User: The target is the bacterial ribosomal silencing factor RsfS: MEARKKALLAARLAEERKAEDVVVLDMRKVANFCDYFVICSAASQRRAAAIAELIEETFDQHGLVLKSVEGKREGVWILLDYSDIVIHIFFKDVRDYYSLDRLWADAKKVNVRGSRKTTPVTP
The starting antibody Fv is: VH: EVQLVQSGAEVKKPGASVKVSCKASGYTSDGQTVHWVRQAPGQGLEWIGGILPVLDEAKYRQKFQGRVTMTADTSTSTVYMELSSLRSEDTAVYYCARKIQIERGGGSSAAIAVWGQGTLVTVSS VL: DVQVTQSPSSLSASVGDRVTITCRSSQSLLSRNGRQRLSWYLHKPGKAPQLLIYEASNRASGVPDRFSGSGSGTDFTLTISSLQPEDFATYYCMQTLQTPLTFGQGTKVEIK

This is the structural model for those sequences.
């Protein structure tokens, strides 16, 4: 699966699990260690762990291999490293995730929802 | 509560195509695969393929490769399955089905639990 | 491809009987996340399949306690502890470890 597609899937899964402030950053022109960041916040530490678990379960079903995971037990700052994408899940009360946005201000934000049209299409 | 509603029954001649729709209502996600499964008369359940709506990407069972196309319209929460070059053995009830998240203890699970009502496709010789 | 095989293909039973259906996979269904990728379904003519058991042993919401699943790896069992009139149906196991998703051939449970 292409890196951009993995990042979009992770972002939508996070939204489904009620993540807040979901952002995807295109890192290809500003860093050499991954292609995309996915950054989101959770209303609780338990929610952060639940978001991580949904992403891990879904990615496993697509044959995507987790390189490393950090912080999952605590749920304060969870990092899921899938090599070409890195997923950050923050408990919102402990860390201002907007600091990552400012640290990587040169990275372009990816539109995670895409274009949607209501089309009266004849089948 | 998620429901899947499929388009109505179809009667087709051999060589024609059929396009079956599957519309989700209630809470729905485009991050989970929608599967298509059929049952021909006297046969068991057979997986045809699945589509991941967020990416508009599909995988097909090899025997349908080249005859089946699955598409998604996320703006209407609808997926489609089109089967071409119909044969009499394609007579079946066609189901769409999707995963839903299931909370279990302190964790999260997902299972294929929501099924459409089925669409009878009859291919008459 | 992962193949799953059910046994028996059919059985006759009376209301109140204990029914056991087995499903054997051509390879382990244990995922890297430690989940058994095996589900059980009930299917009646004219109705959509109904999920009974997911991840080998977890009962789906609204499914009566008489249904239980067990097993791991390649060998799985669905048990109906006391068969009820509404339980006469065809039962399928399905593996979800990898595509193509595959069903067992089905086990028809008939009234004796």
């Amino acid at each position: 699966m292409e890196a951009r597609k993995k990042a979009l899937l992770a972002a939508r899964l996070a939204e489904e699990r009620k993540a807040e402030d979901v952002v995807v950053l295109d890192m290809r022109k500003v860093a050499n260690f991954c292609d995309y960041f996915v950054i989101c916040s959770a209303a609780s530490q338990r929610r952060a762990a639940a978001i991580a678990e949904l992403i891990e379960e879904t990615f496993d079903q697509h044959g995507l291999v987790l390189k490393s995971v950090e912080g999952k037990r605590e749920g304060v700052w969870i990092l899921l490293d899938y090599s070409d994408i890195v997923i950050h899940i923050f408990f919102k009360d402990v860390r201002d995730y907007y600091s990552l946005d400012r640290l990587w201000a040169d990275a372009k934000k990816v539109n995670v929802r895409g274009s949607r049209k209501t089309t009266p299409v004849t089948p | 509560e998620v429901q899947l509603v499929q388009s109505g029954a179809e009667v087709k001649k051999p060589g024609a195509s059929v396009k079956v729709s599957c519309k989700a209502s209630g809470y729905t996600s485009d991050g989970q695969t929608v599967h298509w499964v059929r049952q021909a008369p006297g046969q068991g359940l057979e997986w045809i393929g699945g589509i991941l709506p967020v990416l508009d990407e599909a995988k097909y069972r090899q025997k349908f490769q080249g005859r089946v196309t699955m598409t998604a319209d996320t703006s209407t929460s609808t997926v489609y399955m089109e089967l071409s070059s119909l044969r009499s053995e394609d007579t079946a009830v066609y189901y769409c089905a999707r995963k839903i998240q299931i909370e279990r203890g302190g964790g999260s699970s997902a299972a294929i639990a929501v099924w459409g009502q089925g669409t009878l496709v009859t291919v008459s010789s | 491809d992962v193949q799953v095989t059910q046994s028996p293909s059919s059985l006759s039973a009376s209301v109140g009987d204990r029914v056991t259906i087995t499903c054997r996979s051509s390879q382990s269904l244990l995922s890297r996340n430690g989940r058994q990728r095996l589900s059980w379904y009930l299917h009646k003519p004219g109705k959509a399949p109904q999920l009974l058991i997911y991840e080998a042993s977890n009962r789906a919401s609204g499914v009566p306690d008489r249904f239980s699943g067990s097993g791991s790896g390649t060998d799985f069992t669905l048990t109906i502890s006391s068969l009820q009139p509404e339980d006469f149906a065809t039962y399928y196991c399905m593996q979800t470890l990898q595509t193509p998703l595959t069903f067992g051939q089905g086990t028809k449970v008939e009234i004796k």
Where do they meet?

Advisor: On a mostly helical surface. The VH loops reach a basic and hydrophobic stretch from target Lys5 to Arg17, while CDR-H3 and VL's CDR-L1 share an acidic stretch from target Glu53 to Gln61. All structures and binding effects here, however believable, are computed rather than measured. Numbering is sequential along each chain; antibody residues carry VH or VL, and unmarked residues are the target's.

User: What does VH p.Ser108Ile do in the first round?

Advisor: It is predicted to strengthen binding greatly, and becomes the working design. The CDR-H3 serine offers only a backbone hydrogen bond to Glu53. Isoleucine nestles against Arg17, Ala50, Glu53 and Leu54, probably burying nonpolar surface that serine leaves open.

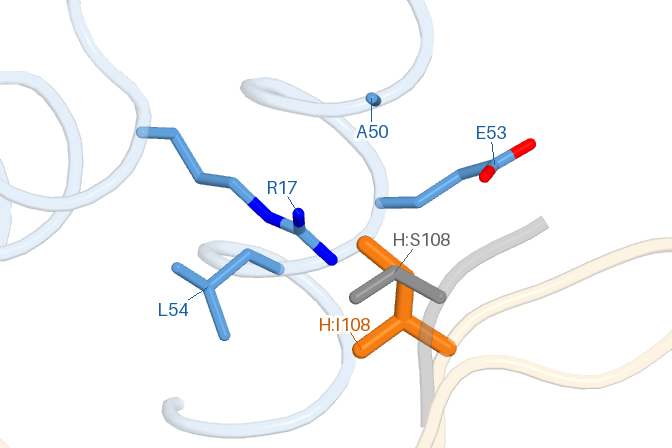
VH p.Ser108Ile, old side chain gray and new orange, with target Arg17, Ala50, Glu53 and Leu54 in blue. The close-ups each come from a single predicted structure, whose polar contacts are dashed; the discussion ignores those that don't recur across predictions.

User: And VH p.Ser29Asn + p.Ile108Gln?

Advisor: This is expected to be a far weaker binder, so the working design stays. The VH Ser29 hydrogen bond to Glu16 and the isoleucine's packing are both at stake, but the variant cannot be placed reliably, leaving its contacts unknown.

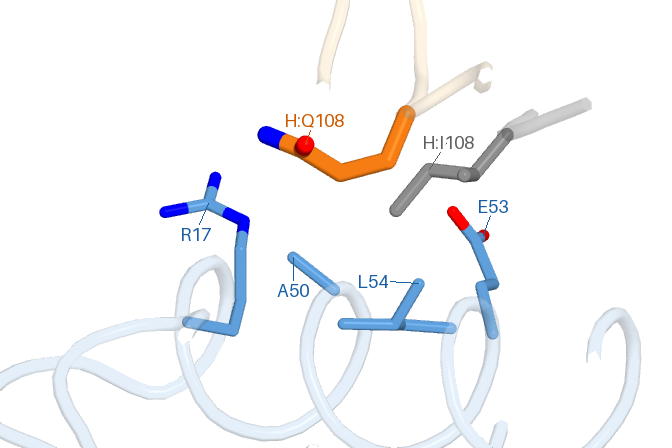
VH p.Ile108Gln with target Arg17, Ala50, Glu53 and Leu54.

User: What about VL p.Arg37Lys?

Advisor: It is predicted to weaken binding sharply and is dropped. Arginine forms salt bridges with Glu57 and Asp60, whereas lysine keeps only Glu57, and some VH contacts also disappear. Arginine's broad, forked tip seems to matter beyond its charge.

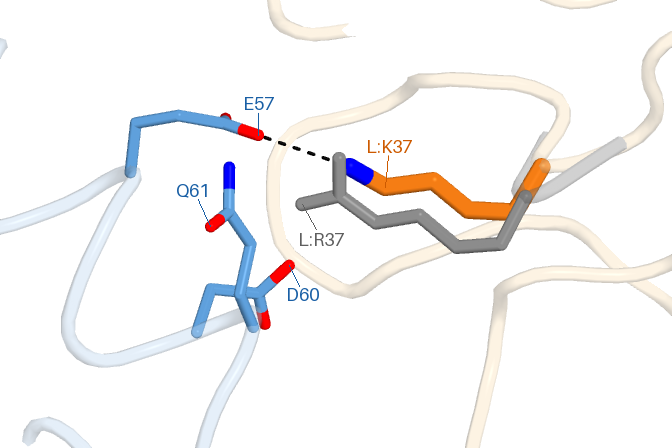
VL p.Arg37Lys with target Glu57, Asp60 and Gln61.

User: How does VH p.Leu55Phe + p.Glu103Gln + VL p.Asn33Ile fare?

Advisor: It is expected to be a stronger binder, and all three mutations carry forward. In CDR-H2, phenylalanine lies against Lys5, Leu8 and Leu9, where leucine meets Met1 and Lys5. VH Gln103 replaces a salt bridge to Arg17 with a hydrogen bond, and VL Ile33 stays on Asp60 but loses a bond to Glu56's backbone. A ring plausibly suits those leucines, though no mutation is isolated.

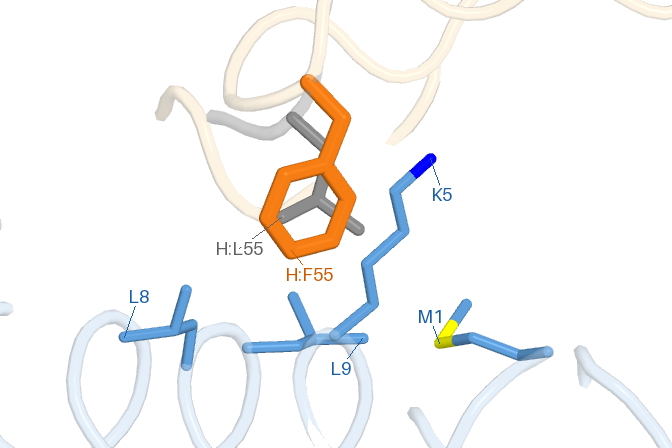
VH p.Leu55Phe with target Met1, Lys5, Leu8 and Leu9.

User: What of VH p.Tyr27Arg + p.Phe55Glu + p.Gln103Lys?

Advisor: A much weaker binder is expected, so none is kept. VH Glu55 retains Lys5 but loses both leucines, while VH Arg27 and VH Lys103 approach Lys18 and Arg17, respectively. Lost packing and repulsion between positive charges may both contribute.

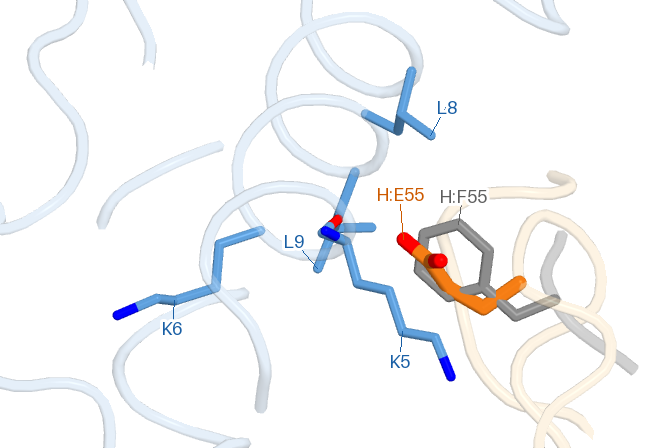
VH p.Phe55Glu with target Lys5, Lys6, Leu8 and Leu9.

User: And VH p.Lys99Asn + p.Ala110Pro?

Advisor: The pair is predicted to weaken binding and is set aside. VH Asn99 still hydrogen-bonds to Gln61 but no longer rests against it. Proline adds packing on Glu57 and Gln61, yet loses the backbone bond to Glu57, presumably because it has no amide hydrogen.

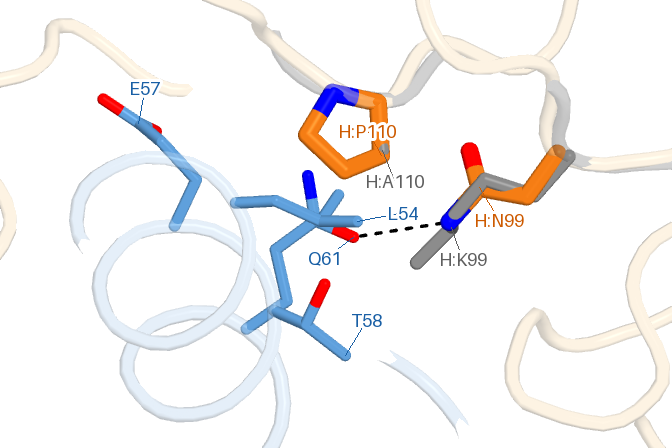
VH p.Ala110Pro + p.Lys99Asn with target Leu54, Glu57, Thr58 and Gln61.

User: What happens with VH p.Gly107Arg + p.Ala110Leu?

Advisor: This round is predicted to strengthen binding and gives the new working design. Leucine keeps alanine's backbone bonds to Glu57 and Gln61 while fitting against Leu54, Glu57, Thr58 and Gln61. VH position 107 only grazes Glu53 before and after, so the contacts suggest added packing as the reason, without separating the two mutations.

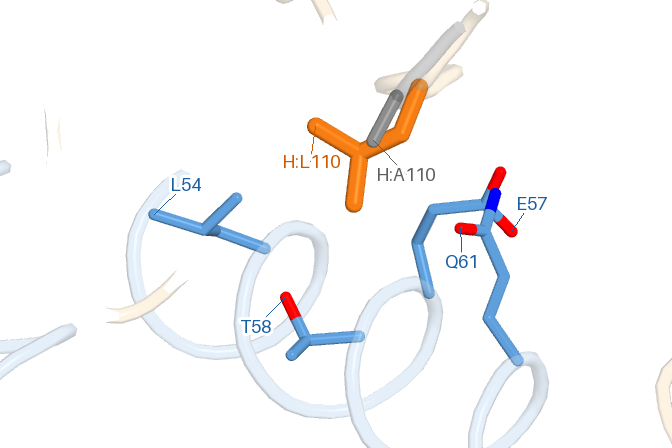
VH p.Ala110Leu with target Leu54, Glu57, Thr58 and Gln61.

User: How about VH p.Leu52Phe + VL p.Arg32Tyr?

Advisor: It is expected to be a weaker binder and is not adopted. VH Phe52 turns glancing contacts into packing on Met1, Leu9 and His62, and VL Tyr32 adds Gly63. VH Asp30 loses its backbone bond to Glu16 but gains a salt bridge to Arg116. These contacts do not clearly explain the result.

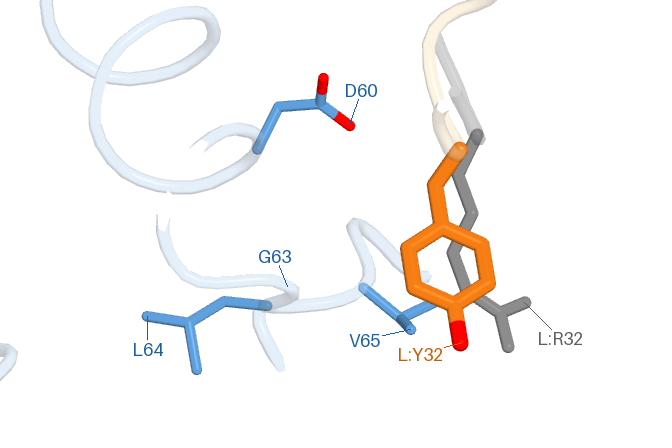
VL p.Arg32Tyr with target Asp60, Gly63, Leu64 and Val65.

User: And VL p.Arg32Tyr alone?

Advisor: Predicted binding is essentially unchanged, so arginine stays. Both residues touch Val65 and make a backbone bond to Asp60, and tyrosine's reach to Gly63 apparently adds little. That implicates VH Phe52, alone or in combination, in the previous round.

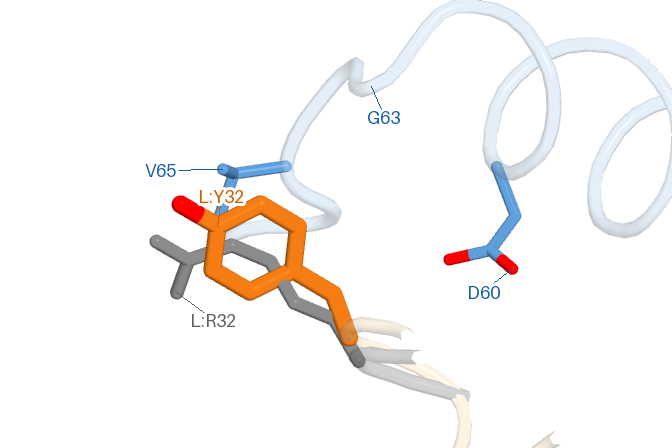
VL p.Arg32Tyr with target Asp60, Gly63 and Val65.

User: What does VH p.Phe55Gln + VL p.Ile33Lys do?

Advisor: It is predicted to weaken binding, and the working design stands. VL Lys33 gains salt bridges to Glu53 and Glu57, but VH Gln55 holds only Lys5, losing Leu8 and Leu9, and CDR-H3 sheds some packing. The hydrophobic losses may outweigh the new charge pairs.

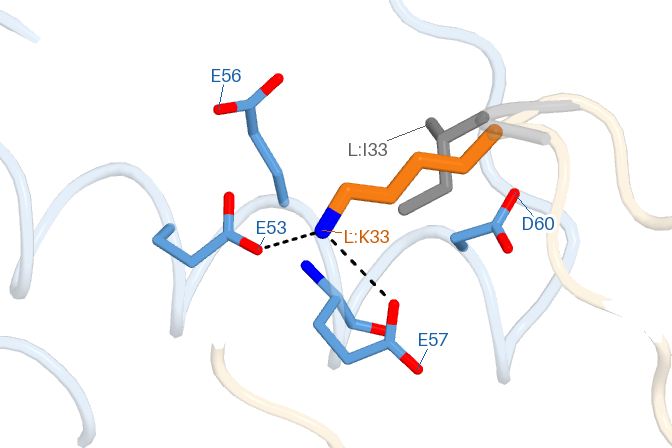
VL p.Ile33Lys with target Glu53, Glu56, Glu57 and Asp60.

User: What about VH p.Ile108Val?

Advisor: It is expected to bind about equally well, and isoleucine remains. Valine gives up Ala50 but keeps Glu53 and Leu54, suggesting that a smaller branched hydrophobe suffices.

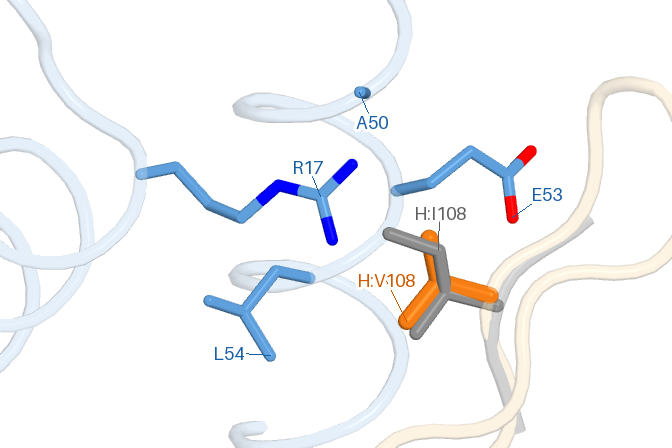
VH p.Ile108Val with target Arg17, Ala50, Glu53 and Leu54.

User: And VH p.Asp30Arg + p.Leu110Asn + VL p.Ser31Asn?

Advisor: Together they are predicted to weaken binding greatly and are discarded. Reversing the charge of VH Asp30 removes its salt bridge to Arg12. VH Asn110 hydrogen-bonds to Thr58 but packs only against Glu57, while VL Asn31 preserves serine's bond to Asp60. The VH losses seem the likelier causes.

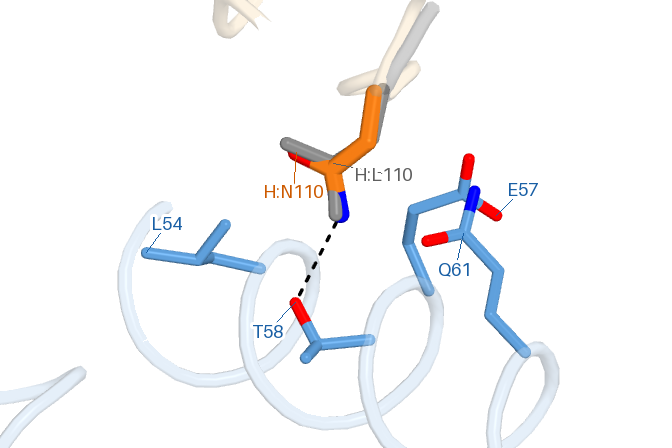
VH p.Leu110Asn with target Leu54, Glu57, Thr58 and Gln61.

User: How does VH p.Tyr27Asp + p.Ser109Asn + VL p.Arg37Glu fare?

Advisor: This is expected to be a far weaker binder, so nothing carries forward. The VH positions lose only marginal contacts, but VL Glu37 forfeits the salt bridges to Glu57 and Asp60. An acid probably suits this acidic patch poorly.

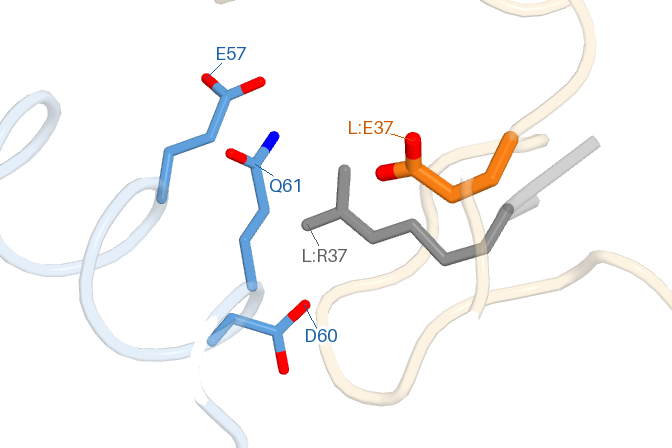
VL p.Arg37Glu with target Glu57, Asp60 and Gln61.

User: What of VH p.Gly26Asn?

Advisor: No appreciable change in binding is predicted, and glycine stays. Neither residue makes lasting contact with the target from this CDR-H1 position.

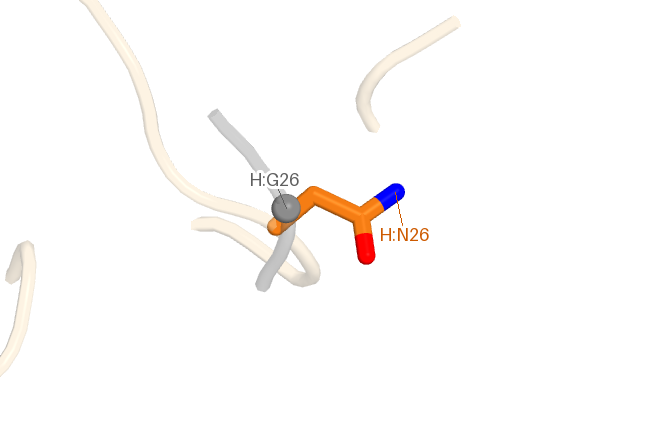
VH p.Gly26Asn, with no target residue near enough to draw.

User: And VH p.Asp30Gly + p.Gln32His + p.Leu110Ile?

Advisor: A much weaker binder is expected, leaving the working design in place. VH Gly30 loses both Arg12 and Glu16, and VH His32 hydrogen-bonds to Glu16 instead of Thr58. VH Ile110 keeps leucine's contacts, so suspicion falls on the CDR-H1 mutations, though neither is isolated.

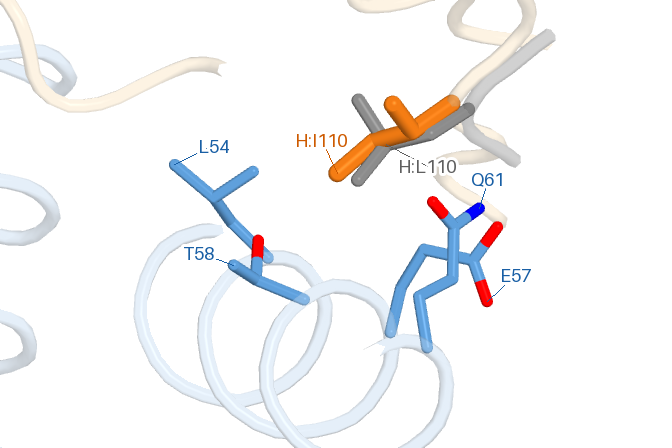
VH p.Leu110Ile with target Leu54, Glu57, Thr58 and Gln61.

User: Which design comes out best overall?

Advisor: The one carrying VH p.Leu55Phe + p.Glu103Gln + p.Gly107Arg + p.Ser108Ile + p.Ala110Leu + VL p.Asn33Ile. It is expected to be a far stronger binder than the start, with a confidently modelled interface.

Its sequence is: VH: EVQLVQSGAEVKKPGASVKVSCKASGYTSDGQTVHWVRQAPGQGLEWIGGILPVFDEAKYRQKFQGRVTMTADTSTSTVYMELSSLRSEDTAVYYCARKIQIQRGGRISLAIAVWGQGTLVTVSS VL: DVQVTQSPSSLSASVGDRVTITCRSSQSLLSRIGRQRLSWYLHKPGKAPQLLIYEASNRASGVPDRFSGSGSGTDFTLTISSLQPEDFATYYCMQTLQTPLTFGQGTKVEIK

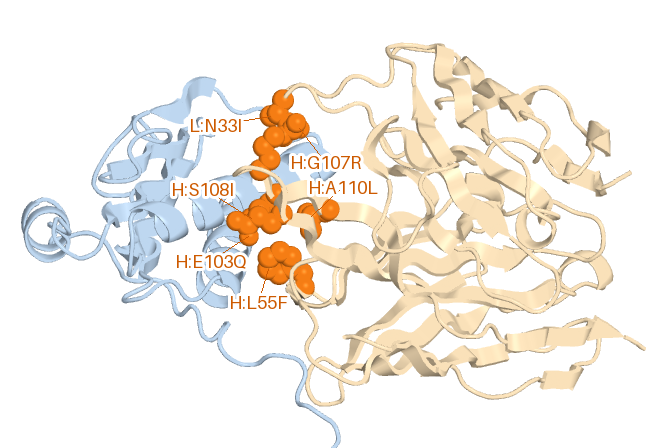
The final complex, target pale blue and binder pale orange, with side chains that differ from the start as orange spheres.

User: What does this target want from a binder?

Advisor: The predictions favor hydrophobic packing flanked by matched charges. In CDR-H3, that means isoleucine or valine at VH 108 against Glu53 and Leu54, and leucine at VH 110 among Leu54, Thr58 and Gln61, with its backbone free to bond to Glu57. Phenylalanine at VH 55 covers Leu8 and Leu9.

The favored charges are aspartate at VH 30 facing Arg12 and arginine at VL 37 spanning Glu57 and Asp60, where even lysine falls short. VL Arg35 also pairs with Glu53 and Glu57, though no round tests it.

The predictions argue against polar replacements at the three hydrophobic positions, proline at VH 110, phenylalanine at VH 52, positive charges near Arg17 and Lys18, and an acid at VL 37. These warnings come from combined mutations, so each is an inference.